Binding a DUF1640 domain with a helical minibinder

A histidine projects from a helix of the target, a DUF1640 domain-containing protein from an Alphaproteobacteria bacterium, offering a binder both a ring to pack against and a hydrogen-bond partner. The site extends along this helix and across neighboring strands.

Target sequence: MRDKKDMSEMTDSEVSFRKFLKNLGVTTHKELESLINKKIEDGELSENSSLNITAQIKIEELNFNHTINSTLLLPKKND

Starting binder, 67 residues: SEIEEEVREFIKDYAKAIAGEDNEEAVEELLTGEGGGSLSVRIFRAHAKILASILRSFLRLIRALSQ

Structure prediction before any mutation:
């Protein structure tokens, strides 16, 4: 099995973590988009408003705990 | 730095997963994002910032442990 390469001198754990993050991003993107559209349709959420996103990821064995906030500005609906 | 290059490559890979690997135009729009008014582009931009921050922090930790 491949242990080291040039740019991929990344360890197996680094490769595994990137795959985890990509999958998390893709699946969460789809679910979030669907939920936001539904709440706008239901009138529970205003178009052109701002949402706060808080993400936290923990790996207890490494004492890794990363928390980050970001803002999502919803697009205008031209009705 | 090496970590920033790795983060950029990850974000590009993530964009391809969202837009389709063969759709260079859509991938570029996700990565540059400034003109996109669609919800999908905005979600991608927000997620990209979050995932980049997480990956950067993780890579710094792992490399420190490997040293």
């Amino acid at each position: 099995m491949r242990d080291k390469k040039d740019m991929s001198e990344m360890t197996d754990s680094e490769v595994s973590f990137r795959k985890f993050l990509k999958n998390l991003g893709v699946t969460t993107h789809k679910e979030l988009e669907s939920l936001i559209n539904k709440k706008i349709e239901d009138g529970e959420l205003s178009e052109n408003s701002s949402l706060n996103i808080t993400a936290q990821i923990k790996i207890e064995e490494l004492n890794f705990n990363h928390t980050i906030n970001s803002t999502l500005l919803l697009p205008k609906k031209n009705d | 730095s090496e970590i920033e290059e790795e983060v950029r490559e990850f974000i590009k890979d993530y964009a391809k997963a969202i837009a389709g690997e063969d759709n260079e135009e859509a991938v570029e729009e996700l990565l540059t994002g400034e003109g996109g008014g669609s919800l999908s582009v905005r979600i991608f931009r927000a997620h990209a910032k979050i995932l980049a921050s997480i990956l950067r922090s993780f890579l710094r930790l792992i490399r420190a442990l490997s040293q």

All structures here are computed, so every effect on binding is a prediction rather than a measurement. The histidine is target H29. The binder's third helix runs past it and along the strands, while its first helix meets target R18, K22 and V26. Each mutant is made from, and compared with, the best design so far, called the reference.

The predicted outcome of I to K at position 18 with I to F at position 43 is a large loss of binding. In the reference, binder I18, in the first helix, lies against target V26 and H29, and binder I43, in the third, against target H29, L32, E33 and L72. The mutant cannot be placed reliably on the target. A new charge or a bulky ring may spoil the fit around H29.

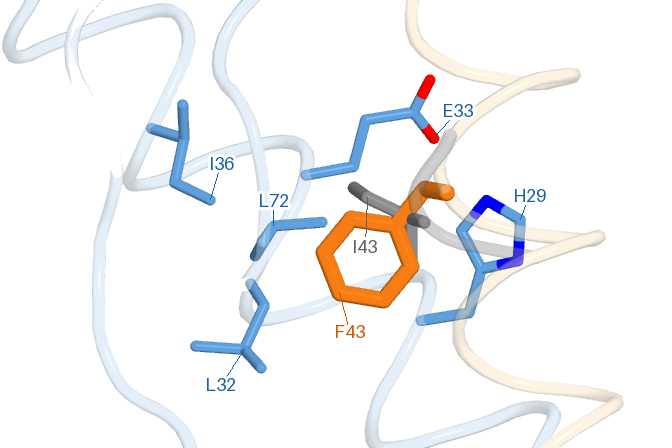
I to F at position 43, with the old side chain gray, the new one orange, and target H29, L32, E33, I36 and L72 blue. Throughout, dashed lines are the polar contacts of just the one model drawn; only those that persist from model to model count as bonds in the text.

Modeled next are L to Q at position 39 and L to V at position 51, which appear to impair binding severely. In the third helix, binder L39 normally rests on target E33, I36 and P75, and binder L51 on target L21. No dependable bound arrangement emerges, perhaps because polar glutamine and shorter valine offer less hydrophobic surface.

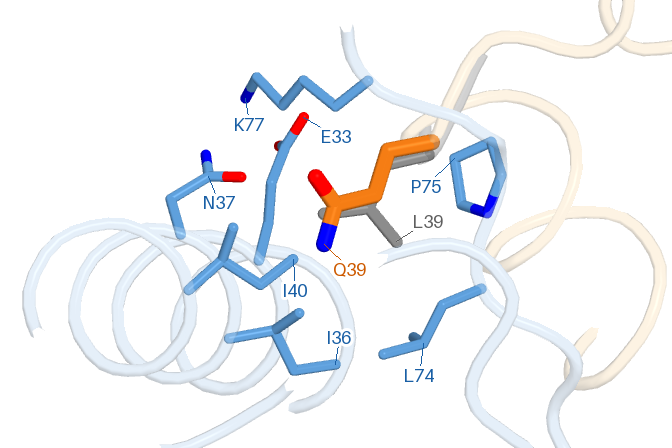
L to Q at position 39, near target E33, I36 and P75.

Together, I to M at position 18 and R to F at position 42 push predicted binding sharply downward. Binder R42, in the third helix, ordinarily hydrogen bonds to the backbone of target L73 and lies along L74 and P75. A phenyl ring cannot donate such a bond, and methionine may fit poorly beside target V26 and H29, but the mutant's placement is too uncertain to tell.

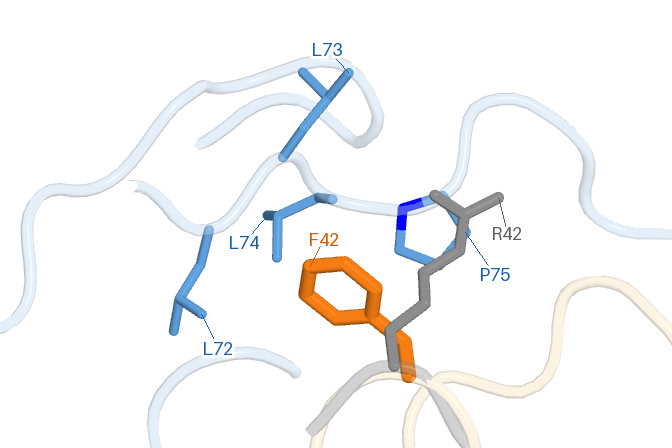
R to F at position 42, beside target L72, L73, L74 and P75.

The expected effect on affinity of K to A at position 49 with L to Y at position 59 is negligible. Both sit in the third helix. Binder K49 only grazes target I68 and S70, so alanine probably gives up little. Binder Y59 keeps leucine's contact with target E14 and adds a hydrogen bond to R18, while contacts elsewhere come and go. The starting design remains the reference.

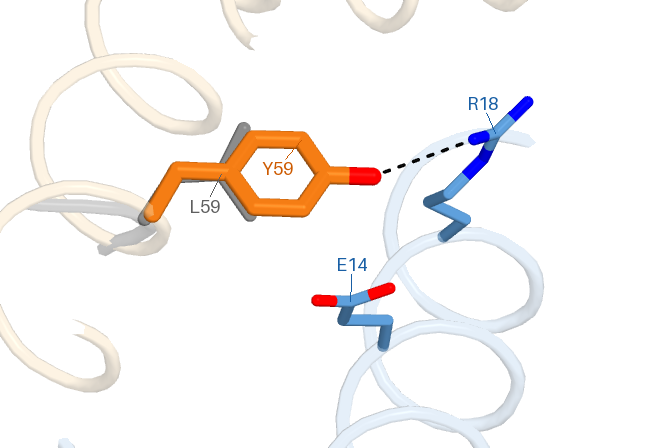
L to Y at position 59, with target E14 and R18.

Next to the reference, the mutant with A to T at position 46 and S to A at position 57 is predicted to bind better. In the third helix, binder T46 skims the target's strands much as alanine does. Binder A57 gives up serine's hydrogen bond to target H66 but stays against F64 and H66. Alanine favors helices, and its methyl group may suit these rings, although the contacts do not show which edit helps. Both edits enter the new reference.

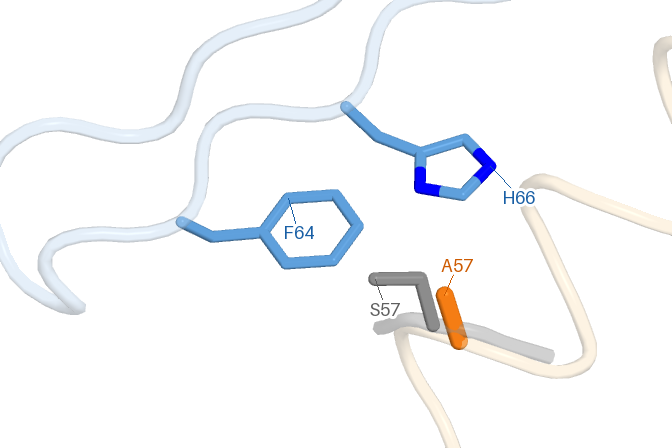
S to A at position 57, beside target F64 and H66.

When F to E at position 10 with G to I at position 37 is set against the reference, the predicted advantage goes to the reference. Binder F10, in the first helix, covers target R18, L21 and K22. Glutamate forms a salt bridge with R18 but loses the other two, suggesting that a charge pair is a poor trade for the ring's packing. Binder position 37, in a loop, only brushes target P75 and D79 either way.

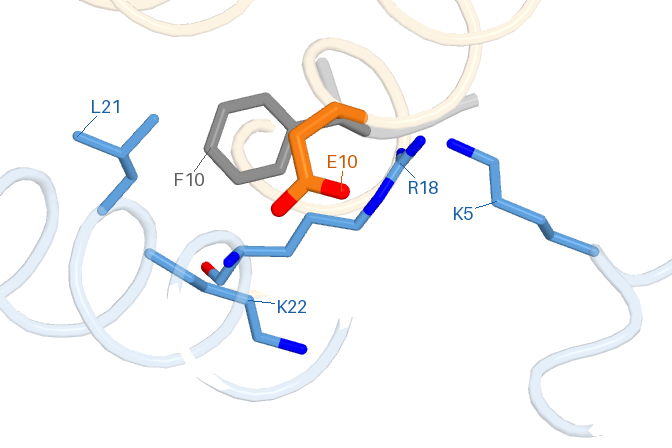
F to E at position 10, with target R18, L21 and K22.

The computed outcome of G to H at position 37 with I to M at position 62 is no real change in binding. The loop residue again stays at the fringe of the site. Late in the third helix, binder M62 keeps isoleucine's contact with target E14 and exchanges target M10 for L62, apparently an even swap of hydrophobic neighbors. Neither edit is kept.

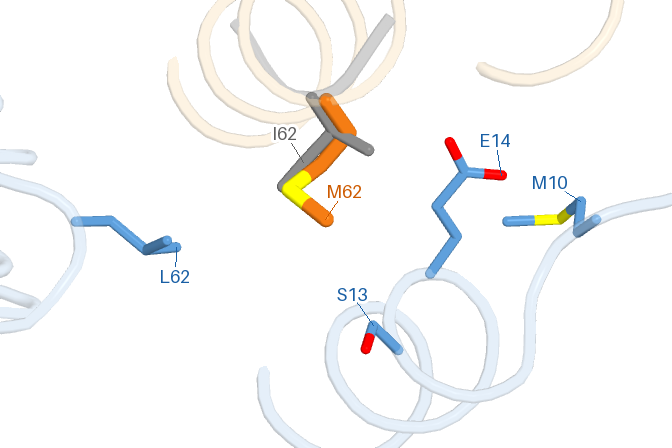
I to M at position 62, among target M10, S13, E14 and L62.

This case models F to Y at position 10 with S to W at position 66, and the pair appears to impair binding. Binder Y10 gains a hydrogen bond to the backbone of target L21 but leaves R18. Near the binder's end, W66 reaches target K5 and M10, where serine makes only faint contact with M7 and M10. Binder Y14 and A17 also change partners, so the added hydroxyl may shift the first helix, though the tryptophan could share the blame.

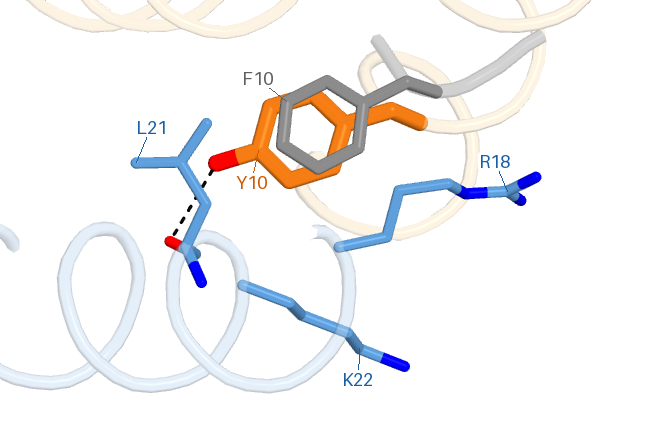
F to Y at position 10, with target R18, L21 and K22.

In combination, E to L at position 6 and H to L at position 47 push predicted binding upward. Binder E6, in the first helix, forms a salt bridge with target R18 but also sits near the like charge of target E14. Leucine removes both interactions and rests on target M10, while binder D13 takes up a salt bridge with R18. In the third helix, binder L47 keeps histidine's contacts with target T28 and H29 and adds L32. Less repulsion and more hydrophobic packing could each contribute. This mutant becomes the reference.

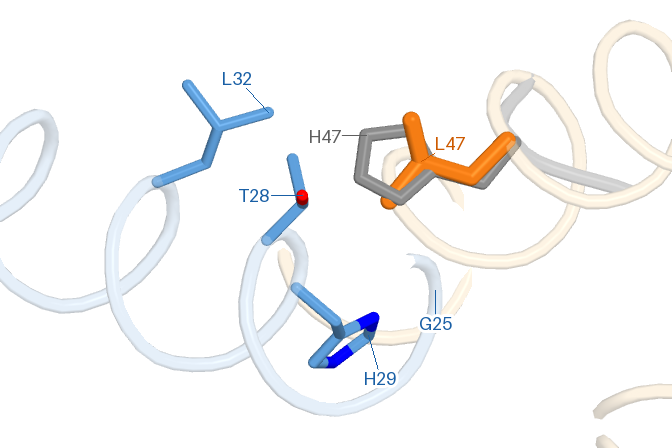
H to L at position 47, near target G25, T28, H29 and L32.

The expected effect on affinity of A to K at position 17 with L to D at position 51 is strongly detrimental. Binder A17, in the first helix, lies just within reach of target K22 and V26, and binder L51 covers target L21. The mutant has no trustworthy bound structure. Plausibly, lysine is repelled by K22, or aspartate is costly to bury against L21.

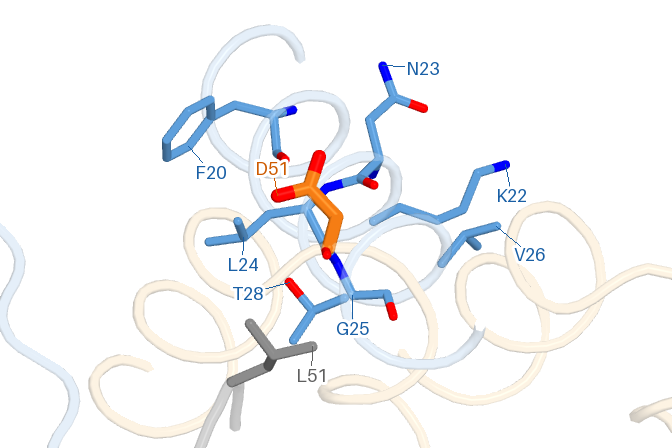
L to D at position 51, with the mutant overlaid on the reference's pose near target F20, L24, G25 and T28.

Compared with the reference, the mutant with E to W at position 2 and D to Q at position 13 is predicted to bind worse. At the start of the first helix, binder W2 touches target M7 just as glutamate does. Binder D13 forms salt bridges with both target R18 and K22, whereas neutral glutamine hardly meets either. Those lost charge pairs are the likelier cause.

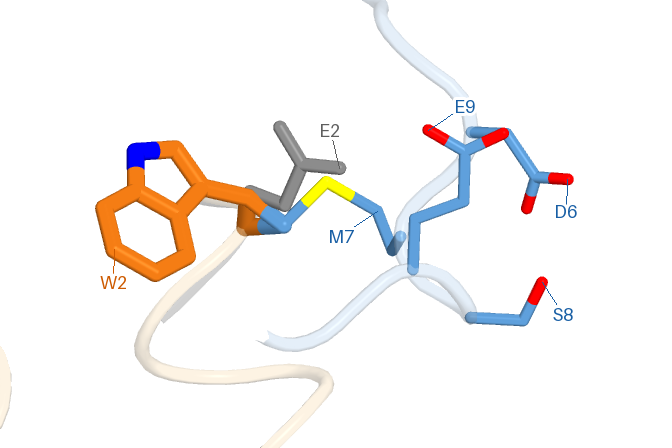
E to W at position 2, beside target D6, M7, S8 and E9.

Between the reference and the mutant with D to T at position 13 and I to K at position 50, modeled binding favors the reference. Binder T13 touches target R18 and K22 and hydrogen bonds to R18, but forms no salt bridges. In the third helix, binder K50 keeps isoleucine's contact with target I68 and loses S70. Binder F10 also parts from target R18, and binder L51 from target L21. Either the missing acid or a new charge on the strands could be responsible.

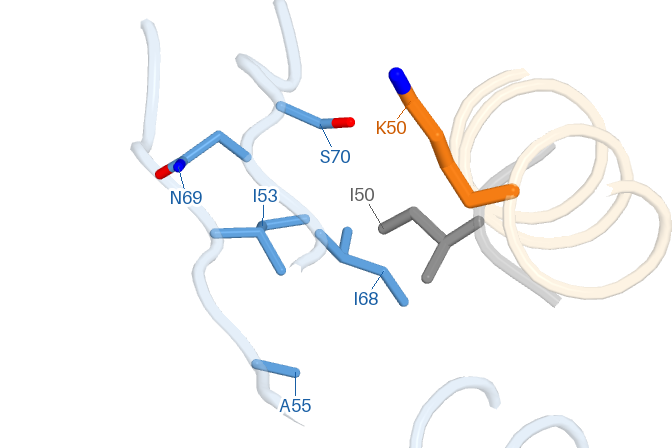
I to K at position 50, with target I53, A55, I68 and S70.

The predicted outcome of I to S at position 54 with L to P at position 65 is essentially unchanged binding. Binder I54, in the third helix, touches target F17, L21, I57, H66 and I68, and serine retains only L21. The contacts do not explain this tolerance. Binder L65 merely brushes target L62, and proline, which loses that touch, may be too near the chain's end to disrupt much helix. The reference stands.

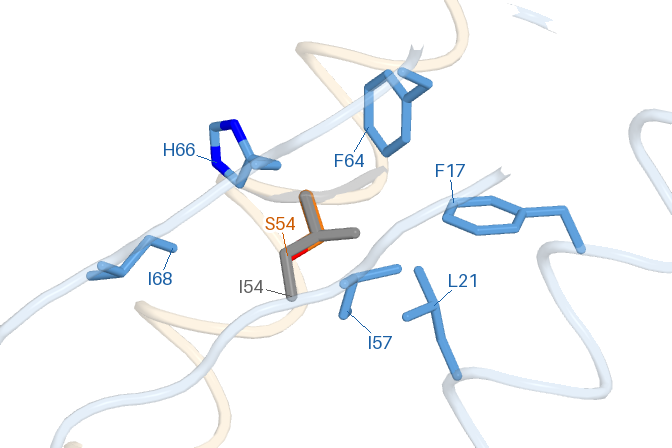
I to S at position 54, among target F17, L21, I57, H66 and I68.

Modeled here are S to G at position 40 and L to N at position 55, which appear to leave binding unaffected. Both lie in the third helix. Binder G40 lacks serine's hydrogen bond to target H29, while binder N55 still meets target L21 as leucine does. That hydrogen bond therefore seems dispensable. Neither edit is carried forward.

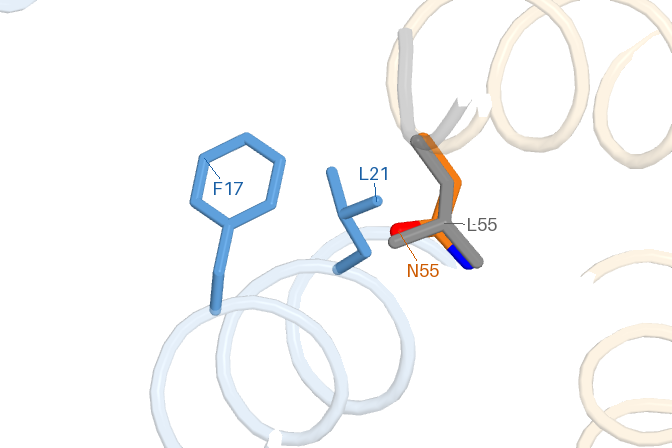
L to N at position 55, with target F17 and L21.

Taken together, S to T at position 40 and I to T at position 54 move predicted binding neither up nor down. Binder T40 hydrogen bonds to target E33 instead of H29. Binder T54, branched like isoleucine, keeps target F17, L21, I57 and H66 and trades I68 for F64. Both positions again seem accommodating, and the reference is unchanged.

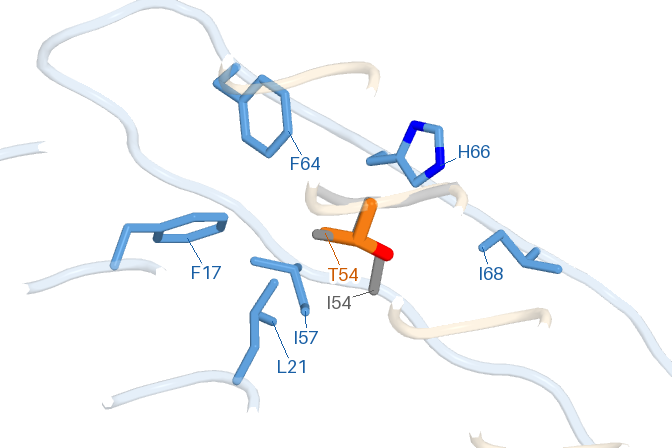
I to T at position 54, among target F17, L21, I57, F64 and H66.

The expected effect on affinity of F to K at position 10 with F to W at position 58 is severely detrimental. Binder K10 replaces the ring's packing with a positive charge near target R18, and binder D13 loses its salt bridge to that arginine. In the third helix, binder W58 keeps phenylalanine's contacts with target E14 and F17 but loses I59 and F64. Repulsion and an oversized ring may both play a part.

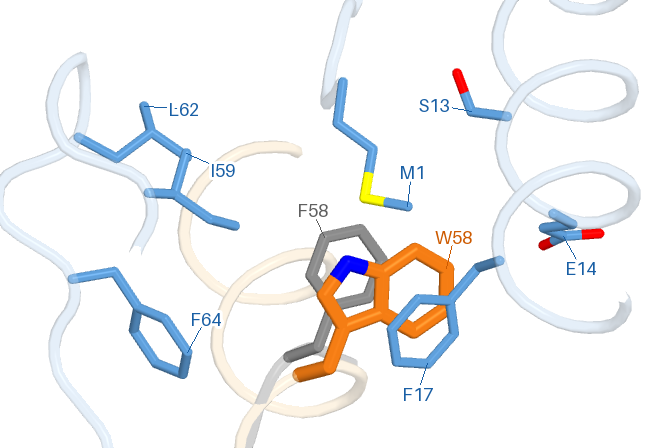
F to W at position 58, near target E14, F17, I59 and F64.

The best design overall carries E to L at position 6, A to T at position 46, H to L at position 47 and S to A at position 57. It is predicted to bind far better than the start, and its interface is modeled with confidence.

Final binder: SEIEELVREFIKDYAKAIAGEDNEEAVEELLTGEGGGSLSVRIFRTLAKILASILRAFLRLIRALSQ

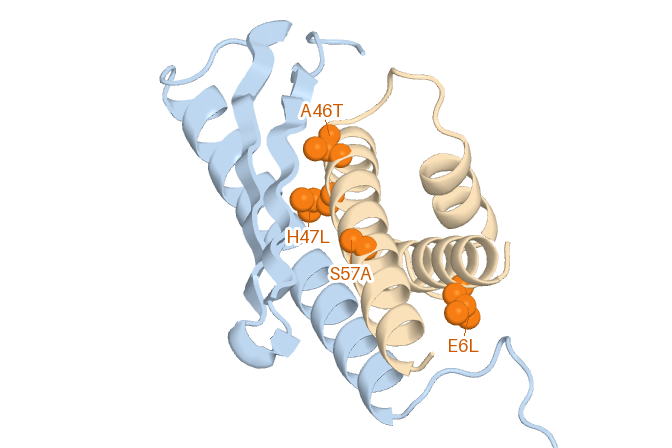
The whole final complex, with the target pale blue, the binder pale orange, and side chains that differ from the start as orange spheres.

The predictions favor a largely hydrophobic face on the binder's third helix. Binder L39, I43 and L47 cover the target helix from T28 to I36, binder L51 meets target L21, and binder I50, A57 and F58 lie on the strands. Binder R42 adds a hydrogen bond to the target's backbone. On the first helix, they favor leucine at position 6, phenylalanine at 10, isoleucine at 18, and an acid at 13 to pair with target R18 and K22. Binder positions 40, 54, 55, 59 and 62 tolerate the substitutions tried.

The predictions argue against placing charges at binder positions 10, 18, 50 and 51, neutralizing position 13, making position 39 polar, or putting bulkier rings at 42, 43 and 58. Because every mutant carries two edits, each of these single-position preferences remains an inference.